# Fitting an antibody Fv to a LysR-type helix-turn-helix domain

This site poses a mixed chemical problem. Hydrophobic side chains (L42, V44, M62, F63) need covering, while opposite charges (D41, R66) and the backbone around Q40 call for polar partners. The target is an HTH lysR-type domain-containing protein from Veillonella seminalis.

Target sequence: MLNQLRYFLAVVKYHNFTEAAEVCHISQSAISQQIKALEQDLGVQLLSRQGRSFEMTAAGEMFYQRGL

Starting Fv: VH: QVQLVQSGGGVVQPGRSLKLSCLASGYTFTDHWINWVKQRPGRGLEWIGRIDPADGTTHYNQDFKDRFTISRDKSKNTLYLQMNSLRPEDTAVYYCARIEIIALQDWGQGTLVTVSS VL: DIQMTQSPSTLSASVGDRVTITCKASENILFLLSWYQQKPGKAPKLLIYGADLLHTGVPSRFSGSGSGTDFTLTISSLQPDDFATYYCGQSKSRPGTFGQGTKVEVK

The two are predicted to dock like this:
Amino acid sequence: MLNQLRYFLAVVKYHNFTEAAEVCHISQSAISQQIKALEQDLGVQLLSRQGRSFEMTAAGEMFYQRGL
Amino acid sequence: QVQLVQSGGGVVQPGRSLKLSCLASGYTFTDHWINWVKQRPGRGLEWIGRIDPADGTTHYNQDFKDRFTISRDKSKNTLYLQMNSLRPEDTAVYYCARIEIIALQDWGQGTLVTVSS
Amino acid sequence: DIQMTQSPSTLSASVGDRVTITCKASENILFLLSWYQQKPGKAPKLLIYGADLLHTGVPSRFSGSGSGTDFTLTISSLQPDDFATYYCGQSKSRPGTFGQGTKVEVK
Repeated sequence: MLNQLRYFLAVVKYHNFTEAAEVCHISQSAISQQIKALEQDLGVQLLSRQGRSFEMTAAGEMFYQRGL
Repeated sequence: QVQLVQSGGGVVQPGRSLKLSCLASGYTFTDHWINWVKQRPGRGLEWIGRIDPADGTTHYNQDFKDRFTISRDKSKNTLYLQMNSLRPEDTAVYYCARIEIIALQDWGQGTLVTVSS
Repeated sequence: DIQMTQSPSTLSASVGDRVTITCKASENILFLLSWYQQKPGKAPKLLIYGADLLHTGVPSRFSGSGSGTDFTLTISSLQPDDFATYYCGQSKSRPGTFGQGTKVEVK
């Protein structure tokens, strides 16, 4: 869970899956899968995707503020 | 406003099956997981499982996994709890509840199931 | 499974009292704890989420605190509407689990 939270925080920080993946030294598909797995473990969405962009959900904002 | 309207309960004999319904309205159905919670008379709350309505992914408490199935119908904005091989200890009020952040924010009114011979 | 233990199981109090209910988790649940109020014949109602965040419409006399394994719900000045049963619940690990409940009743 903590590593997946780190990946989530990176995606939010860079507002870009590709940049976050590069910084975290994993593929874009891997970071996307890890964030999906985190959402499944929590039972909530952290990101809401619209076309090519995304936004944080209310749950995502709470986790981001907590730095977890 | 968010509403979860429950139906489908009743009195049944041991060994029978029952399917509970939870009709959701007032929000985008696919944006939030729905949880099922059991409460036996005079007892606390017990988590049964949950479903992501977007893709149908389910998670179960192991105590219920072999007899209970959670499903949804996106065209009807409805969640279901299928309960098989019912036992007297399944006598309880069953709630559907919507998670919003990390908590069960919106609850249905509850459905009473009585398993009695 | 993460066991949630509430104390006390029953609490007698008068209107105006400061009421404190504790919830202990058998392992670290971070801040992933919520508090619920339930009255007879009704569904539970969310009071506090994220250990200390007040849910919309809940009176400010309710507050939550704690993290890790030890959590507290406080009612600063008990009102007639607050006689009910209170549950804590964790959402850190599956299966989600609840405390056994604390009944707050009139003294």

All structures and outcomes here are computed predictions, unverified by experiment. Numbering is sequential along each chain. Antibody residues are marked heavy or light, and unmarked residues are the target's. Each round modifies the template, meaning the best design so far.

## Round 1: heavy D31R + I101L, light F31W + L53R

Heavy D31 grazes Q45, and heavy I101 covers A58, A59 and M62. Light F31 lies against M62, F63, R66 and L68, and light L53 against M62.

In this variant, predicted recognition of the target is better, and it becomes the template. Light W31 covers M62, F63 and R66, heavy L101 keeps A58 and M62, and heavy T30 gains a backbone hydrogen bond to Q45. The larger indole may help, but no substitution is isolated, and light R53 sits near the like-charged R66.

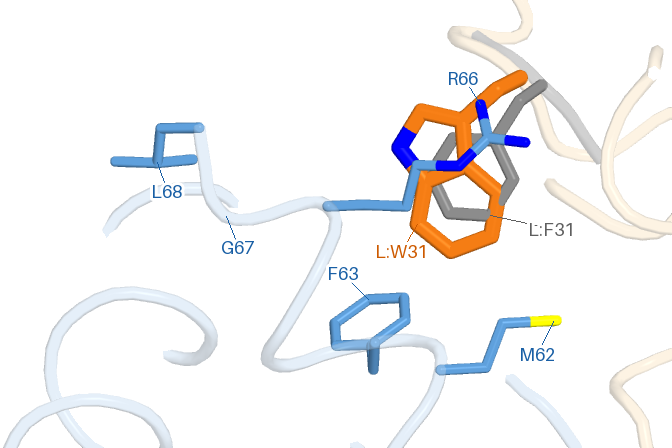
Light F31W beside M62, F63, R66 and L68, with the old side chain gray, the new one orange and target residues blue. Here and below, any dashes link polar atoms that lie close in one sampled model; the text counts only contacts that most of the models share.

## Round 2: heavy R50H + I102M, light W31I

Heavy R50 hydrogen-bonds to the backbone of Q40 and D41. Heavy I102 and light W31 share M62 and F63.

Predicted binding moves downward. Heavy H50 loses those bonds, probably for lack of reach, and neither heavy M102 nor light I31 packs against F63.

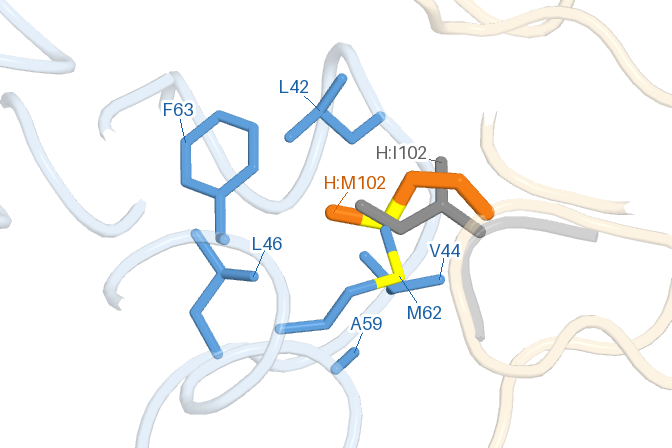
Heavy I102M near L42, V44, M62 and F63.

## Round 3: heavy R31Y + T57P + L101A, light R53H

Heavy R31 skims Q45, S48 and Q50, heavy T57 skims Q40, and heavy L101 contacts A58 and M62. Light R53 neighbors R66.

The set is predicted to be affinity-reducing. Light H53 hydrogen-bonds to R66, but heavy A101 keeps only A58 and heavy I102 loses V44. Thinner hydrophobic packing may outweigh the relief of repulsion.

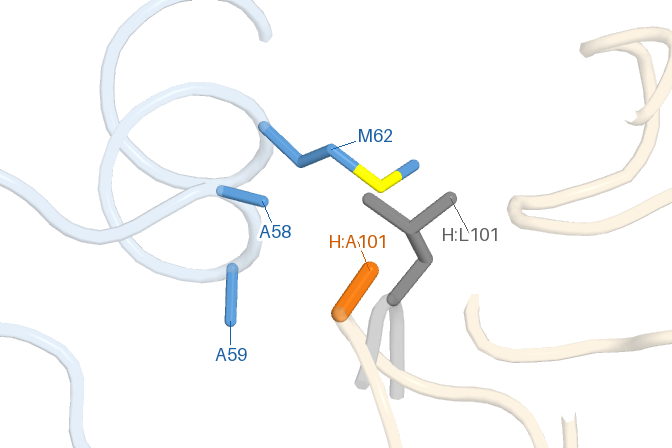
Heavy L101A beside A58, A59 and M62.

## Round 4: heavy W33E, light W31D

Heavy W33 rests on Q40, G43 and V44, and light W31 on M62, F63 and R66.

This pair makes for a far worse predicted binder, with no reliable docking. Small carboxylates are probably poor replacements for broad rings over largely uncharged surface.

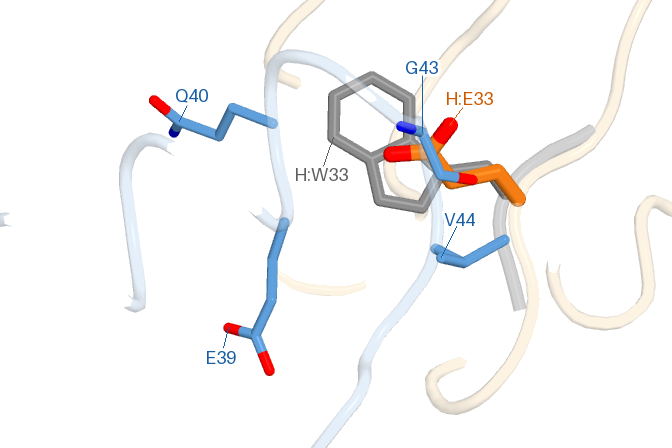
Heavy W33E overlaid on the earlier pose, near Q40, G43 and V44.

## Round 5: heavy T57I + I99F, light L32M

Heavy T57 brushes Q40, heavy I99 contacts V44, and light L32 contacts L42 and F63.

Modelled recognition improves, and all three substitutions carry forward. Heavy F99 spans G43 and V44, while light M32 keeps its predecessor's partners. Glycine leaves backbone exposed, which plausibly suits a flat ring, although heavy L101 loses M62.

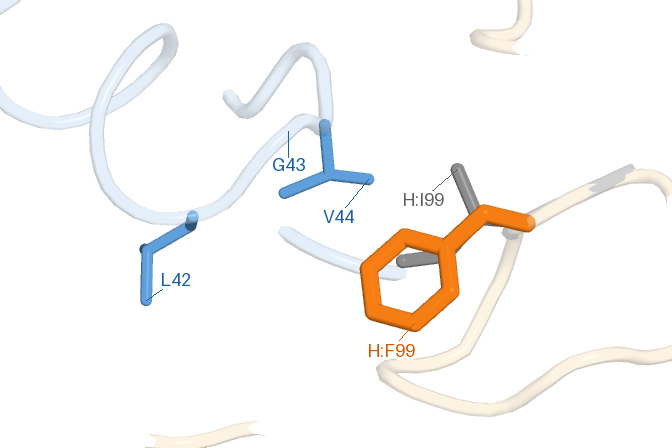
Heavy I99F beside L42, G43 and V44.

## Round 6: heavy W33Y + E100D, light W31F + R53I

Heavy W33 covers Q40 and G43, and heavy E100 skims V44, A58 and A59. Light W31 covers M62, F63 and R66, and light R53 now hydrogen-bonds to Q65.

The predicted direction for binding is downward. Light F31 keeps the same partners, but heavy Y33 loses Q40. Hydrogen bonds to Q65, Q45 and the L42 backbone also disappear, so the cost may be spread out.

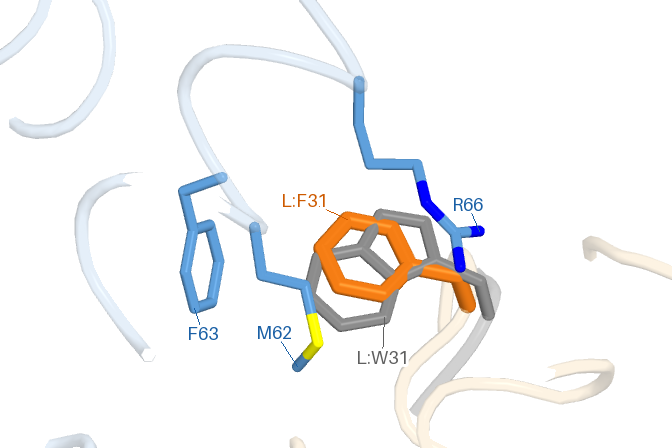
Light W31F beside M62, F63 and R66.

## Round 7: heavy D52N, light P95I

Heavy D52 lies at the fringe of K36 and Q45, and light P95 has no lasting target contact.

The pair is classed as affinity-enhancing in prediction and joins the template. Neither new residue holds a target contact, though heavy I57 now packs against Q40 and light R94 against D41. The effect may be indirect, since the contacts do not clearly explain it.

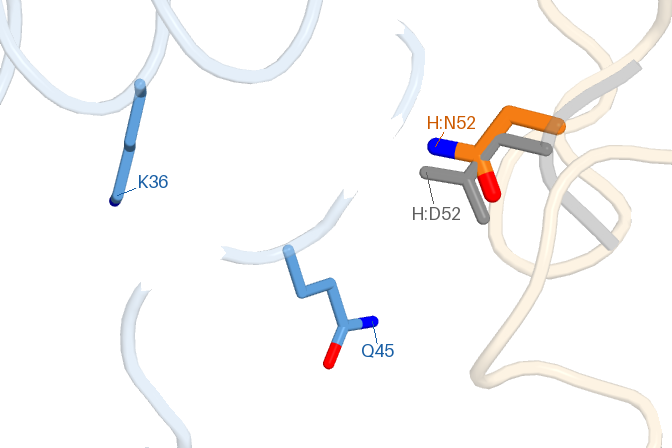
Heavy D52N with K36 and Q45.

## Round 8: heavy I57Q, light W31K

Heavy I57 leans on Q40, and light W31 on M62, F63 and R66.

The result is a much worse predicted binder whose placement is uncertain. Lysine would remove the ring and bring positive charge near R66, a plausible double penalty.

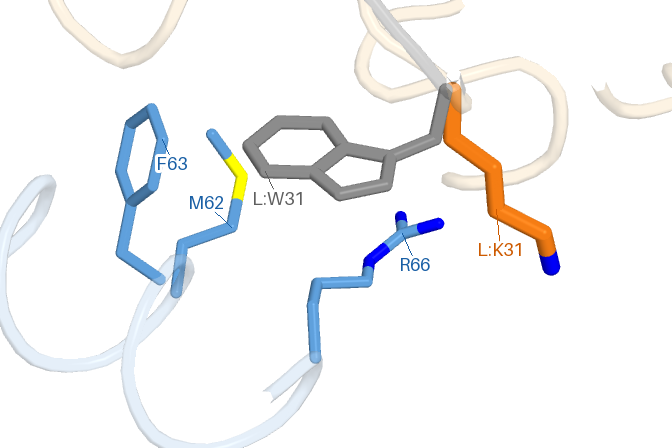
Light W31K overlaid on the earlier pose, near M62, F63 and R66.

## Round 9: heavy R31Y, light Y49M + G50R + R53M

Heavy R31 now hydrogen-bonds to S48. Light Y49 contacts M62, the light G50 backbone bonds to R66, and light R53 bonds to Q65.

Predicted recognition is far poorer, and no dependable complex emerges. Arginine at light 50 could crowd and repel R66, though the other substitutions also disturb existing contacts.

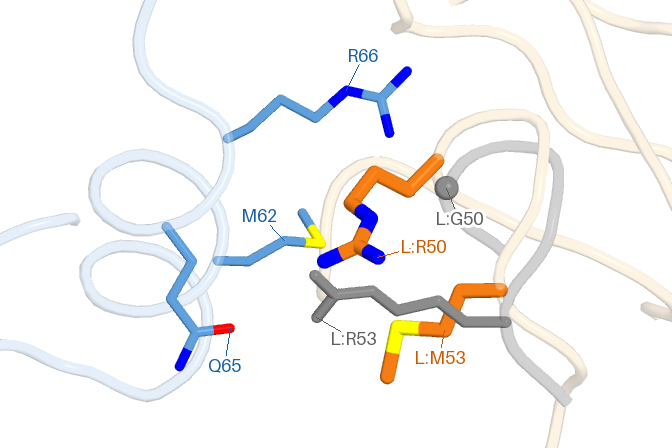
Light G50R + R53M near M62, Q65 and R66.

## Round 10: heavy L101F, light D52W

Heavy L101 sits against A58 and A59, and light D52 forms a salt bridge with R66.

Computed binding falls sharply. Heavy F101 contacts A58 and M62, and light W52 packs against R66 without balancing its charge. The lost salt bridge is a likely cause, though bulk at heavy 101 may contribute.

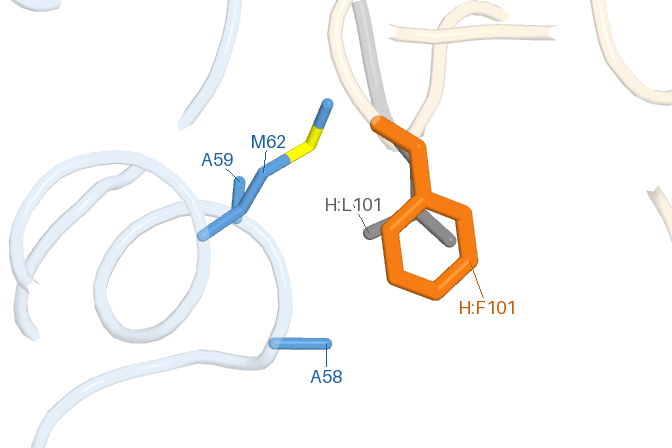
Heavy L101F beside A58, A59 and M62.

## Round 11: light Y49L + G50D + D52S

Light Y49 contacts M62, while light G50 and light D52 hold R66.

The combination is predicted to be strongly affinity-reducing, leaving the binding mode unresolved. Moving the acid to light 50 apparently cannot make up for the losses, perhaps because glycine's small size matters there.

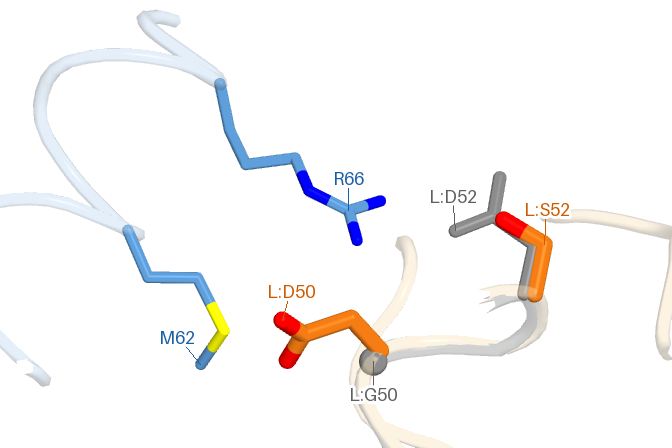
Light G50D + D52S overlaid on the earlier pose, near M62 and R66.

## Round 12: heavy L101F + I102V, light W31L

Heavy L101 covers A58 and A59, heavy I102 covers V44, M62 and F63, and light W31 covers M62, F63 and R66.

These substitutions make for a far weaker predicted binder without a trustworthy orientation. All are hydrophobic, suggesting that shape matters as well as greasiness.

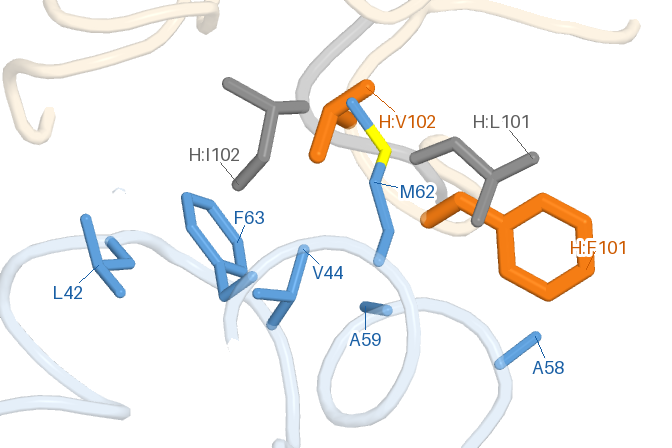
Heavy L101F + I102V near V44, A58, A59, M62 and F63.

## Round 13: heavy E100K + L101W

Heavy E100 grazes V44 and A59, and heavy L101 contacts A58 and A59.

Modelled recognition is much poorer, and the Fv cannot be placed with confidence. Tryptophan may be too bulky against this helix, but the charge reversal could also be responsible.

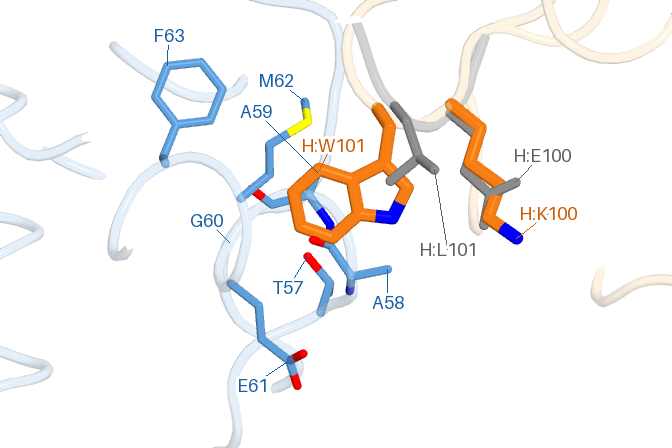
Heavy E100K + L101W overlaid on the earlier pose, near A58, A59 and M62.

## Round 14: heavy W33L, light M32F + Y49I + R94H

Heavy W33 covers Q40 and G43, light M32 covers L42 and F63, and light Y49 contacts M62. Light R94 pairs with D41.

Predicted binding drops steeply, with no convincing arrangement of the complex. Two rings are removed, and mostly neutral histidine is unlikely to sustain the salt bridge.

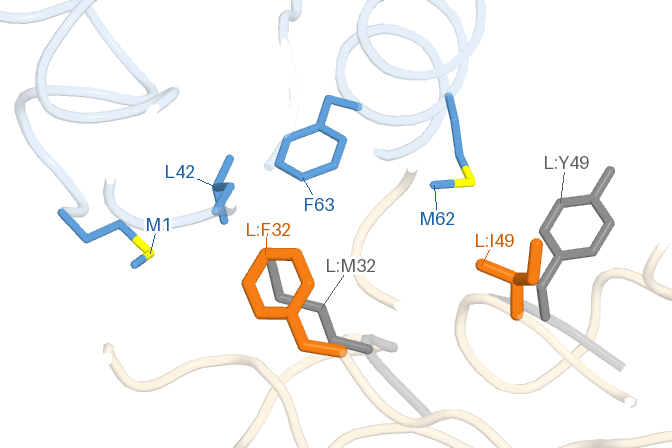
Light M32F + Y49I near L42, M62 and F63.

## Round 15: heavy I57G + I102F

Heavy I57 contacts Q40, and heavy I102 contacts V44, M62 and F63.

The pair is predicted to be roughly affinity-neutral, so the template stays. Heavy F102 adds L42 and A59, while heavy G57 releases Q40, and heavy R50 and light M32 lose L42. Gains and losses may cancel.

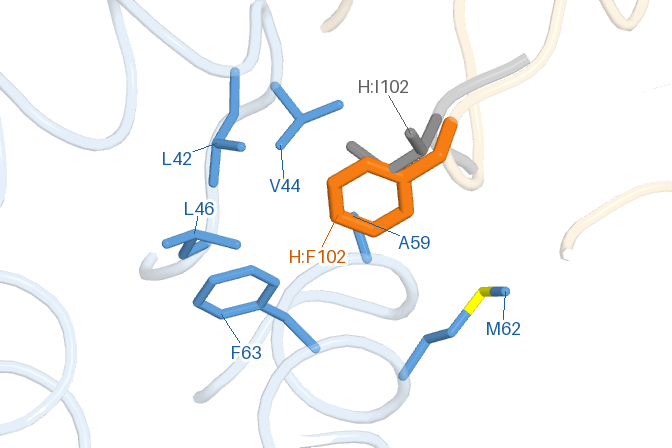
Heavy I102F among L42, V44, A59, M62 and F63.

## Round 16: heavy R50Q + H59N, light R94K

Heavy R50 bonds to the backbone of Q40, D41 and L42. Heavy H59 contacts Q40, and light R94 pairs with D41.

This makes for a far worse predicted binder. Light K94 keeps the salt bridge and heavy N59 bonds to the Q40 backbone, but heavy Q50 only grazes G43. That points to arginine's hold on the backbone, where carbonyls near a helix end favor a positive donor.

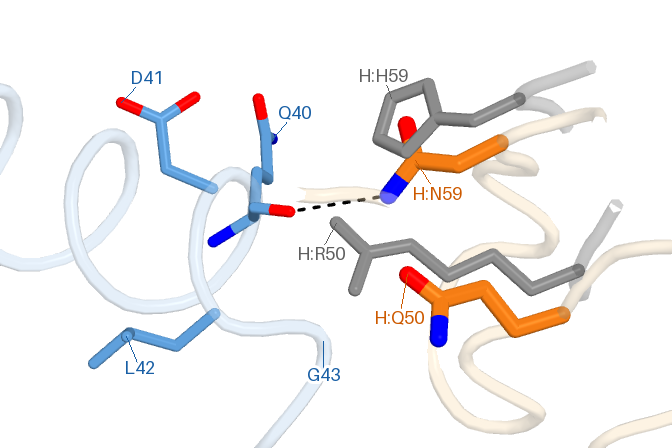
Heavy R50Q + H59N near Q40, D41, L42 and G43.

## Round 17: heavy R31K, light R94G

Heavy R31 bonds to S48, and light R94 packs and pairs with D41.

Predicted recognition is poorer. Heavy K31 retains the S48 bond, whereas light G94 loses D41, making the missing salt bridge the likelier cause.

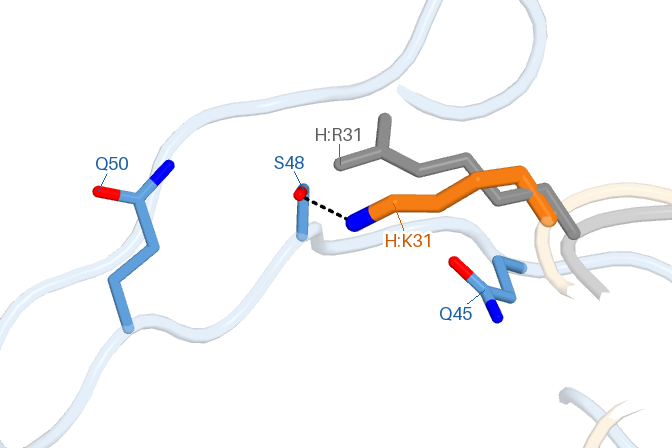
Heavy R31K beside Q45, S48 and Q50.

## What the predictions favor

The best design is the round 7 template, predicted to bind far better than the start and modelled with a confident interface. It carries heavy D31R + D52N + T57I + I99F + I101L and light F31W + L32M + L53R + P95I.

Final Fv: VH: QVQLVQSGGGVVQPGRSLKLSCLASGYTFTRHWINWVKQRPGRGLEWIGRINPADGITHYNQDFKDRFTISRDKSKNTLYLQMNSLRPEDTAVYYCARFELIALQDWGQGTLVTVSS VL: DIQMTQSPSTLSASVGDRVTITCKASENILWMLSWYQQKPGKAPKLLIYGADRLHTGVPSRFSGSGSGTDFTLTISSLQPDDFATYYCGQSKSRIGTFGQGTKVEVK

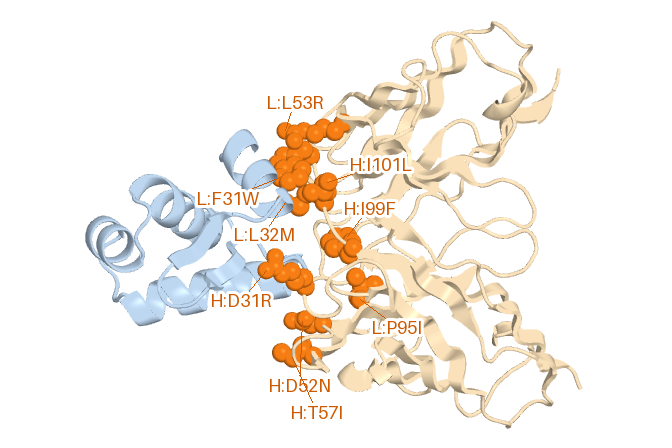
The final complex, with the target pale blue, the binder pale orange and changed side chains as orange spheres.

Substitutions always come in groups, so preferences at single positions are inferences. The predictions favor broad rings at heavy 33 and 99 over Q40, G43 and V44, and at light 31 and 49 around M62. Between them, they favor leucine at heavy 101, methionine at light 32 and isoleucine at heavy 102, where phenylalanine also appears tolerated.

Around that packing, the predictions favor heavy R50 for the Q40 to L42 backbone, a positive residue at light 94 for D41, and light G50 with light D52 for R66. They argue against charges in place of the tryptophans, rings at heavy 101, shorter side chains at heavy 50 and giving up either salt bridge.